The target is a VOC family protein from Halorussus, with the sequence: MELREVAIFTDDVLTTTKFYERVVGEPEVAEESMALFDVEGVEVLVHETYDPVPGDLPCEDHYTFAVADVDEAFARLSETNLSVHREPADYDWGRSAYLRHPDGRIVEITSA

The starting antibody Fv, with its heavy and light chains each numbered sequentially, is: VH: QVQLQQSGPRLVRPSQTLSLTCAISGDSVTNKAIPWSWIRQSPSRGLEWLGRTLYYKFPQNYYAVSVKSRITVNPDTSRNQFTLQLNSVTPEDTALYYCARLKYIKINNYVFDYWGQGTLVTVSS VL: QSALTQPASVSGSPGQSITISCTGTSSVLDDDNSVSWYQQHPDKAPKVLLYDTSKRPSGVSSRFSGSKSGNTASLTISGLQAEDQADYHCSSSVRDIGTVFGGGTKLTVL

The predicted pose of the binder on its target:
């Protein structure tokens, strides 16, 4: 299992992007609605907030971890009293599932 | 070397949908560092940016306010292309349409470094 | 109506220097954003001439230079040549609006 992405959602993309530029260096891309930073192979995404559509991908801060088998990892974690945000499904970037941390944060588990 | 090749009809009737395609070689429509854009040019308005698509996990699209209600820009990842659809066209949409690659230089600083050959689209009865 | 204002036309003789201005409001062109310039010959797509206000891509002559002061960017062409006769466009990237182009300037070399 390895950390793949940290997603930060903000109403002020420019200010947040400038902050992270000072902390971690120049982004790969920075534009009006989002920026991407490559930090030692981990993507740091800064993205504008938007009005969520129910049942769509979360527009909340989250961490993404890559695993060998998303369905197996999800089944094991579901036995541990964790809240499910979205069950395993296939997306353009791979198979992913979403869990909700006890403090309300989102965790994505994605295929390696 | 990046090349952009445009295709699509050159005559569209009022109220119909204008559809154009831009094929990419030497780069990828899924390049997460590159927004892929549509721009048009007319004598009355000059160059006018219409919108772009940036592919990160899924299409991240952004459109000019003037066309936002009528425009869609879609990547086609299997063909390495992106499309423009502009609905409900009027004769004022008659223009020379370009696709272009938008390259990030630094914060608040972009350049269109590669352009397609242009497609003159006439909207007329 | 473009949010970046350029003169509609300028002219000069071979060997002269000319300057094309690109002026915006603070919401369109300020201290924090940069200007790009595009050259467009008749029946051709625009091509990048300057980016980041003053930087030249590989293959662009040092006769082309750029600067910005306040809300105005300038393209200067020194040693005018016949092939410089073209349309010139400025652009900036504007938060919450997207990319904005100037109205364009037709350069005539007399």
């Amino acid at each position: 299992m390895e950390l793949r992405e940290v997603a930060i959602f903000t109403d002020d993309v420019l200010t947040t992007t400038k902050f992270y530029e000072r902390v971690v260096g120049e982004p790969e891309v920075a534009e009006e609605s989002m920026a991407l930073f490559d930090v030692e192979g981990v993507e740091v995404l800064v993205h504008e907030t938007y009005d969520p559509v129910p049942g769509d991908l979360p527009c909340e801060d989250h961490y993404t971890f890559a695993v060998a088998d998303v369905d197996e990892a999800f089944a094991r974690l579901s036995e541990t009293n964790l809240s499910v945000h979205r069950e395993p499904a296939d997306y353009d970037w791979g198979r992913s599932a979403y869990l909700r941390h006890p403090d309300g944060r989102i965790v994505e588990i994605t295929s390696a | 070397q990046v090349q952009l090749q445009q295709s699509g009809p050159r005559l569209v009737r009022p109220s119909q949908t204008l559809s154009l395609t831009c094929a990419i070689s030497g780069d990828s429509v899924t390049n997460k560092a590159i927004p892929w854009s549509w721009i048009r040019q007319s004598p009355s308005r000059g160059l006018e940016w219409l919108g772009r698509t940036l592919y990160y996990k899924f299409p991240q699209n952004y459109y000019a306010v003037s066309v936002k209600s009528r425009i869609t820009v879609n990547p086609d990842t299997s063909r390495n292309q992106f499309t423009l659809q502009l609905n409900s066209v009027t004769p004022e949409d008659t223009a020379l349409y370009y696709c272009a690659r938008l390259k990030y230089i630094k914060i608040n600083n972009y350049v269109f470094d590669y352009w397609g050959q242009g497609t003159l689209v006439t909207v007329s009865s | 109506q473009s949010a970046l204002t350029q003169p509609a036309s300028v002219s000069g003789s071979p060997g002269q220097s000319i300057t094309i201005s690109c002026t915006g409001t603070s919401s369109v062109l300020d201290d924090d954003n940069s200007v790009s310039w595009y050259q467009q010959h008749p029946d051709k797509a625009p091509k990048v001439l300057l980016y980041d206000t003053s930087k030249r891509p590989s293959g662009v002559s040092s006769r082309f230079s750029g600067s910005k002061s306040g809300n105005t960017a300038s393209l200067t062409i020194s040693g005018l040549q016949a092939e410089d006769q073209a349309d010139y466009h400025c652009s900036s990237s504007v938060r919450d609006i997207g990319t904005v182009f100037g109205g364009g300037t037709k350069l005539t070399v007399l």

All structures and binding effects described here are computed predictions, and none has been measured.

The first mutant carries heavy Tyr55→Ala in CDR-H2, where the tyrosine only grazes target Asp92. Its predicted grip on the target loosens sharply, and the starting design remains the parent. No reliable bound arrangement emerges. So faint a contact does not explain the loss, though the ring may help shape the loop.

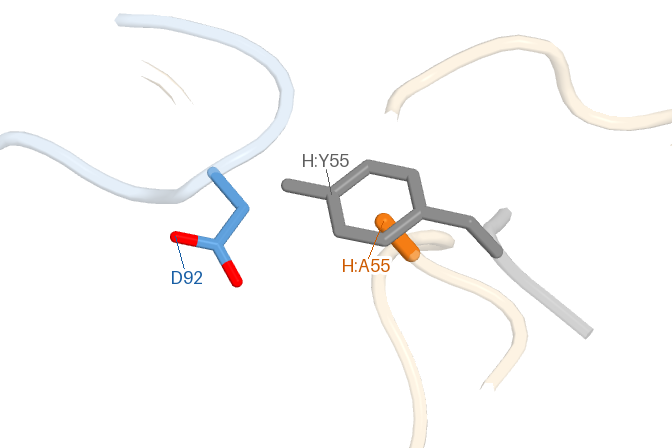
Heavy Tyr55→Ala beside target Asp92, with the old side chain in gray, the new one in orange and the target in blue. Only one of the repeated predictions is pictured each time, with dashes for its possible hydrogen bonds; the description keeps to bonds found in a majority of the models.

Next comes heavy Ile107→Pro/light Asp32→Gly. The CDR-H3 isoleucine rests against Thr17 and Lys18 on a target helix, and the CDR-L1 aspartate forms a salt bridge with that same lysine. In this mutant, interaction with the target is expected to be strongly disfavoured, so the parent stays. The antibody cannot be placed with confidence. Proline may distort its loop, while glycine gives up a charge pair, and either could be responsible.

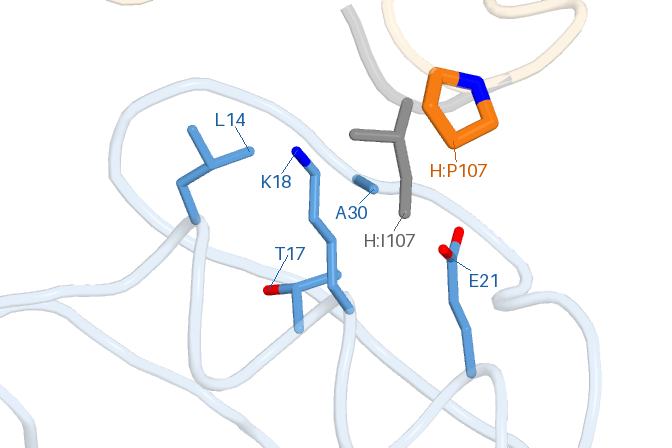
Heavy Ile107→Pro with target Leu14, Thr17, Lys18, Glu21 and Ala30.

Heavy Lys57→Tyr/Tyr104→Arg alters CDR-H2 and CDR-H3. The lysine pairs with target Glu5 and Glu108 and leans on Trp93, while the tyrosine covers target Pro27 through Ala30. Set against the parent, the mutant shows far inferior computed binding and is dropped. Its bound position is uncertain. Plausible causes are the removal of a positive charge from an acidic site and of a ring from a packing surface.

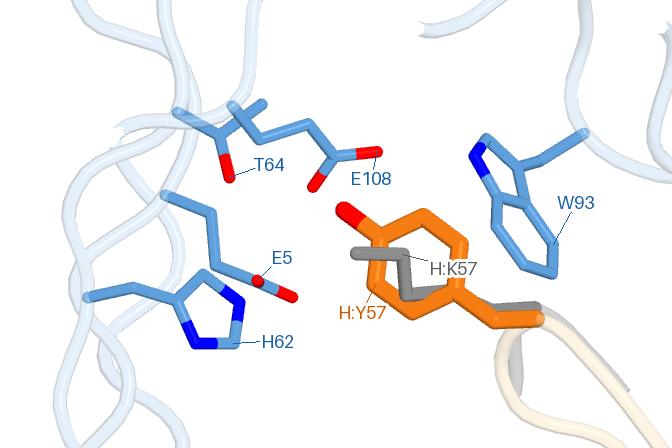
Heavy Lys57→Tyr, overlaid on the parent's pose, with target Glu5, His62, Thr64, Trp93 and Glu108.

In heavy Ala33→Thr/Tyr104→Phe, the same CDR-H3 tyrosine changes along with a CDR-H1 alanine that just brushes target Glu28 and Val29. If these substitutions are made, the antibody is predicted to bind better, and this mutant becomes the parent. Heavy Thr33 now sits against target Glu28, and heavy Phe104 keeps the tyrosine's contacts. Nearby, heavy Arg52 gains a salt bridge to target Glu32, and heavy Leu54 reaches target Val29. Closer packing along this stretch probably helps, although neither substitution can be credited alone.

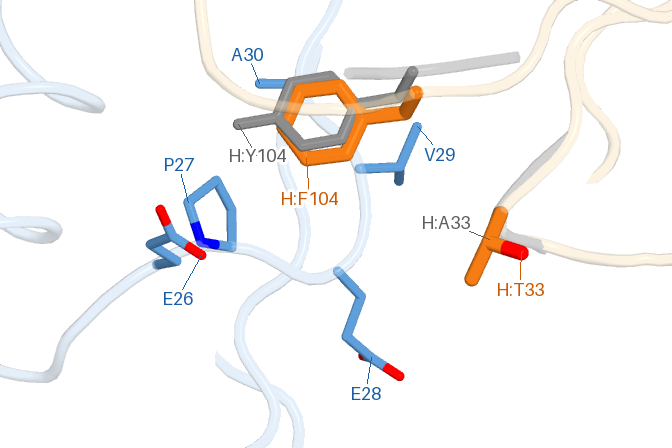
Heavy Ala33→Thr/Tyr104→Phe along target Glu26 to Ala30.

Heavy Tyr110→Phe removes a hydroxyl in CDR-H3, where the tyrosine lies against target Ala30 and Glu31 and hydrogen-bonds to their backbone. Against the parent, it likely ties on predicted binding and is not adopted. The phenylalanine still touches target Glu31 but makes no hydrogen bonds. Those bonds seem to bring little net benefit, perhaps because water satisfies the backbone about as well.

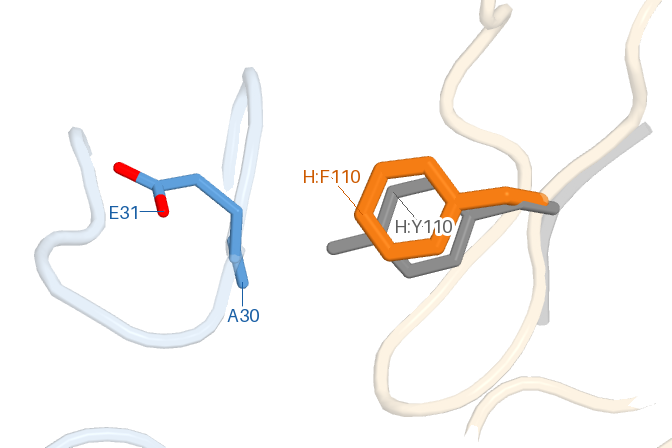
Heavy Tyr110→Phe next to target Ala30 and Glu31.

Heavy Phe104→Lys/light Asp32→Glu replaces the ring over target Pro27 through Ala30 and lengthens the acid paired with target Lys18. The modelled grip loosens, and the parent is kept. Light Glu32 preserves the salt bridge. Heavy Lys104 spans the same stretch as the ring, adding a salt bridge to target Glu26 and a hydrogen bond to the Pro27 backbone. The contacts alone do not explain the decline, but ordering flexible, charged side chains and stripping their water may cost more than such bonds return.

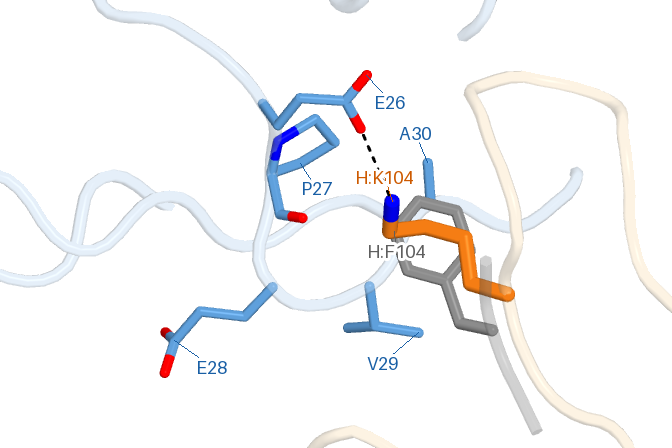
Heavy Phe104→Lys with target Glu26 to Ala30.

The next mutant is heavy Tyr56→Val/light Arg95→Trp. The CDR-H2 tyrosine hydrogen-bonds to target Glu5 and nestles among Met34, Leu36 and Leu45, while the CDR-L3 arginine lies by target Leu14. Here, interaction is predicted to be heavily disfavoured, and neither substitution is kept. Heavy Val56 reaches only target Met34, and heavy Gln60 and Ile107 also lose contacts. Light Trp95 spreads over target Val13, Leu14 and Ala30 through Glu32. Valine is probably too short for the hydrophobic patch, though losing the arginine's charge may also matter.

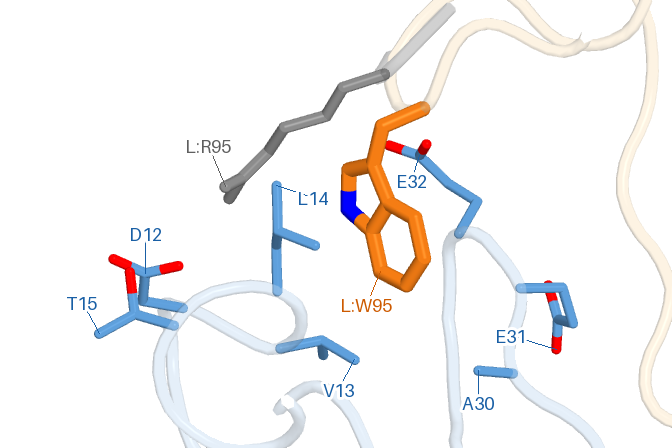
Light Arg95→Trp with target Asp12 to Thr15 and Ala30 to Glu32.

Heavy Gln60→Tyr changes a CDR-H2 residue that touches target Met34 and hydrogen-bonds to His47. Compared with the parent, its computed binding proves far superior, making it the new parent. The tyrosine lies against both target residues. Light Arg95 also gains a salt bridge and a backbone hydrogen bond to target Glu32, while heavy Arg52 loses its bridge there. This substitution stands alone, so the gain is its own, probably because a broad, rigid ring covers methionine and histidine better than a flexible amide does.

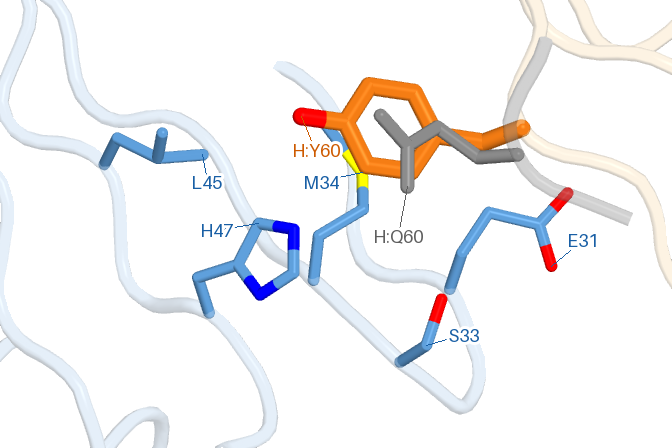
Heavy Gln60→Tyr with target Glu31, Ser33, Met34, Leu45 and His47.

Heavy Pro35→Tyr replaces a CDR-H1 proline that abuts target Glu31. With this substitution, the antibody is expected to bind much worse, so the parent stands. The tyrosine contacts target Val29 and Glu31 and hydrogen-bonds to the Ala30 backbone. However, heavy Arg52 and Leu54 lose their packing against target Glu31, and light Arg95 loses its bond to the target Glu32 backbone. The large ring appears to make its contacts by displacing its neighbours.

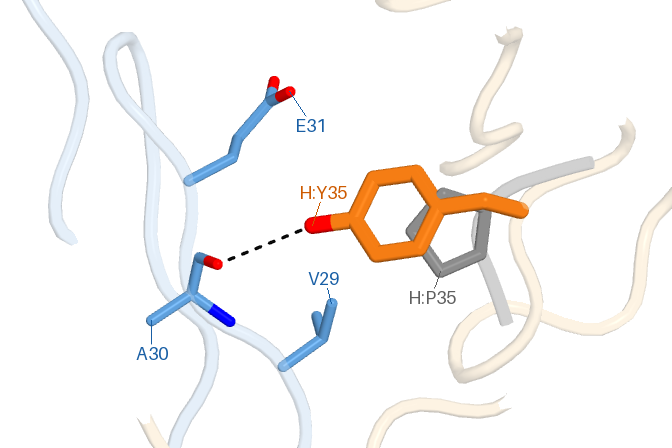
Heavy Pro35→Tyr beside target Val29, Ala30 and Glu31.

Heavy Thr33→His/Phe104→Trp enlarges both the residue on target Glu28 and the ring over target Pro27 through Ala30. Against the parent, the pair likely loses on predicted binding and is set aside. The packing persists, with new hydrogen bonds from heavy His33 to target Glu28, heavy Trp104 to the target Ala30 backbone, and heavy Tyr55 to target Asp92. These contacts do not account for the result, though the extra bulk may fit less comfortably.

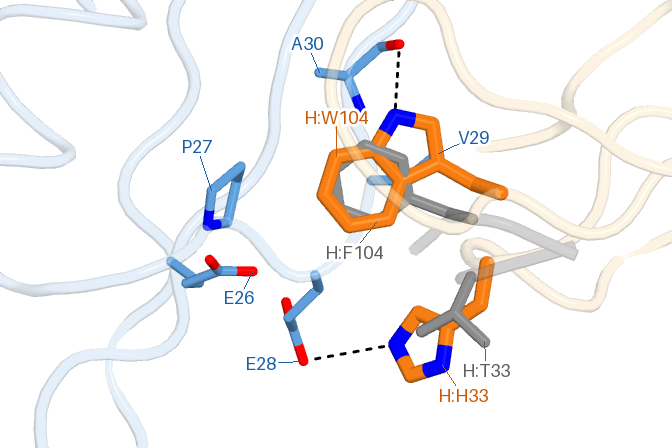
Heavy Thr33→His/Phe104→Trp along target Glu26 to Ala30.

Heavy Tyr56→Arg/Lys57→Ile changes adjacent CDR-H2 residues that both engage target Glu5. The tyrosine also covers the hydrophobic patch around target Leu36, and the lysine touches target Trp93. The predicted grip slackens greatly, and the parent is unchanged. No dependable model of the complex results. The pair would put a charge by nonpolar residues and a nonpolar group by an acid, which probably mismatches both sites.

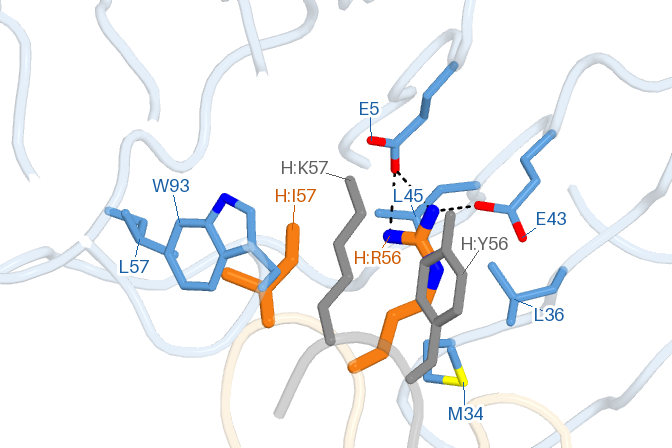
Heavy Tyr56→Arg/Lys57→Ile with target Glu5, Met34, Leu36, Glu43, Leu45 and Trp93.

In heavy Tyr110→Phe/light Asp96→Gly, the outgoing tyrosine hydrogen-bonds to the target Ala30 backbone. The CDR-L3 aspartate makes a backbone hydrogen bond to target Glu32, with the acidic side chains close together. In this mutant, interaction is predicted to be favoured, and both substitutions pass into the new parent. Heavy Phe110 scarcely reaches target Ala30, while light Gly96 keeps the backbone bond. Since heavy Tyr110→Phe alone is about neutral in an earlier parent, the glycine probably supplies the gain by relieving charge repulsion.

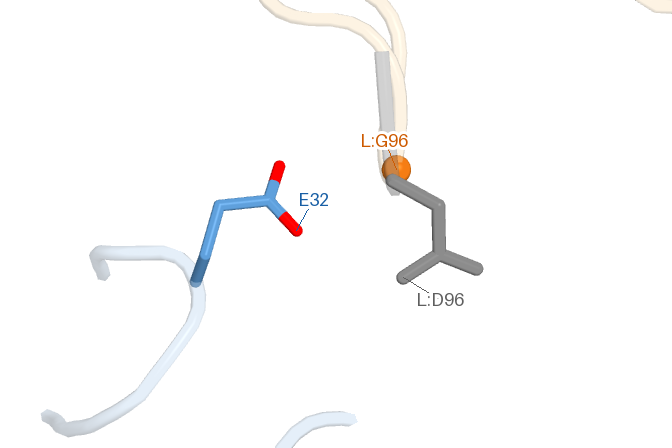
Light Asp96→Gly beside target Glu32.

Heavy Thr33→Asn/Ile107→Phe replaces the threonine on target Glu28 and the isoleucine on target Thr17, Lys18 and Glu21. Weighed against the parent, its modelled binding is inferior, and it goes no further. Heavy Asn33 still meets target Glu28, but heavy Phe107 trades target Lys18 and Glu21 for Val13, Leu14, Ala30 and Glu31. Heavy Asn108 gains contacts, while heavy Pro35, Arg52 and Leu54 lose their packing against target Glu31. The ring may shift CDR-H3 unhelpfully, though the asparagine could also contribute.

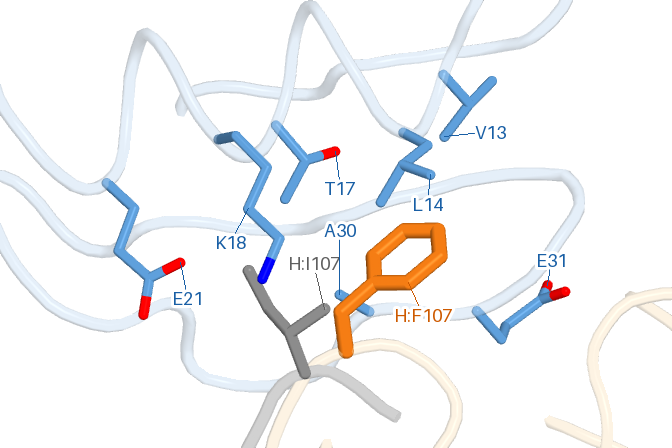
Heavy Ile107→Phe with target Val13, Leu14, Thr17, Lys18, Glu21, Ala30 and Glu31.

Heavy Phe104→Met/light Arg95→Phe changes the ring over target Pro27 through Ala30, plus an arginine that touches target Leu14, pairs with Glu32 and bonds to the Glu31 and Glu32 backbone. If both substitutions are made, the antibody is predicted to bind worse, so the parent is retained. Heavy Met104 misses target Glu28. Light Phe95 touches target Leu14 and Glu32 without the polar bonds, and heavy Lys57 loses its bridge to target Glu108. Thinner packing and lost charge pairing may both play a part.

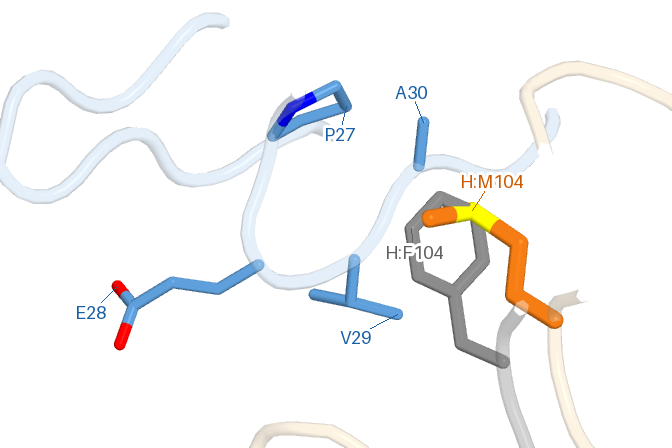
Heavy Phe104→Met over target Pro27 to Ala30.

The best design overall carries heavy Ala33→Thr/Gln60→Tyr/Tyr104→Phe/Tyr110→Phe and light Asp96→Gly. It is predicted to bind far better than the starting design, through a confidently modelled interface. Its sequence is: VH: QVQLQQSGPRLVRPSQTLSLTCAISGDSVTNKTIPWSWIRQSPSRGLEWLGRTLYYKFPYNYYAVSVKSRITVNPDTSRNQFTLQLNSVTPEDTALYYCARLKFIKINNFVFDYWGQGTLVTVSS VL: QSALTQPASVSGSPGQSITISCTGTSSVLDDDNSVSWYQQHPDKAPKVLLYDTSKRPSGVSSRFSGSKSGNTASLTISGLQAEDQADYHCSSSVRGIGTVFGGGTKLTVL

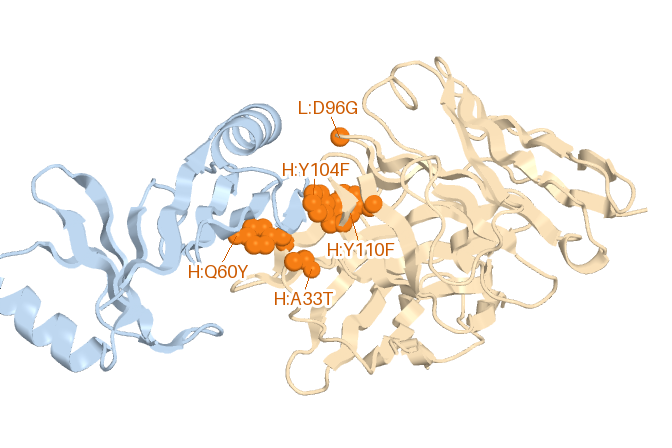
The whole final complex, with the target in pale blue, the antibody in pale orange and side chains that differ from the start as orange spheres.

The predictions favour a binder that lays aromatic rings on this target's strands. The clearest case is heavy Tyr60 on target Met34 and His47, alongside heavy Tyr56 on target Met34, Leu36 and Leu45. Along target Pro27 through Ala30, heavy Phe104 with Thr33 fares best, and heavy Ile107 appears to suit the helix, although these positions change only in paired substitutions.

They also favour positive charge facing the target's acids: heavy Lys57 at Glu5 and Glu108, heavy Lys32 at Glu43, heavy Arg52 at Glu31, and light Arg95 at Glu32. Glycine appears preferable to an acid at light 96, and the hydroxyl at heavy 110 is dispensable.

The predictions argue against trimming heavy Tyr55 to alanine or putting a bulky ring in place of heavy Pro35 and, less directly, against charged or flexible side chains at heavy 56 and 104. Extra hydrogen bonds do not by themselves improve predicted binding, especially when making them disturbs the packing around target Glu31.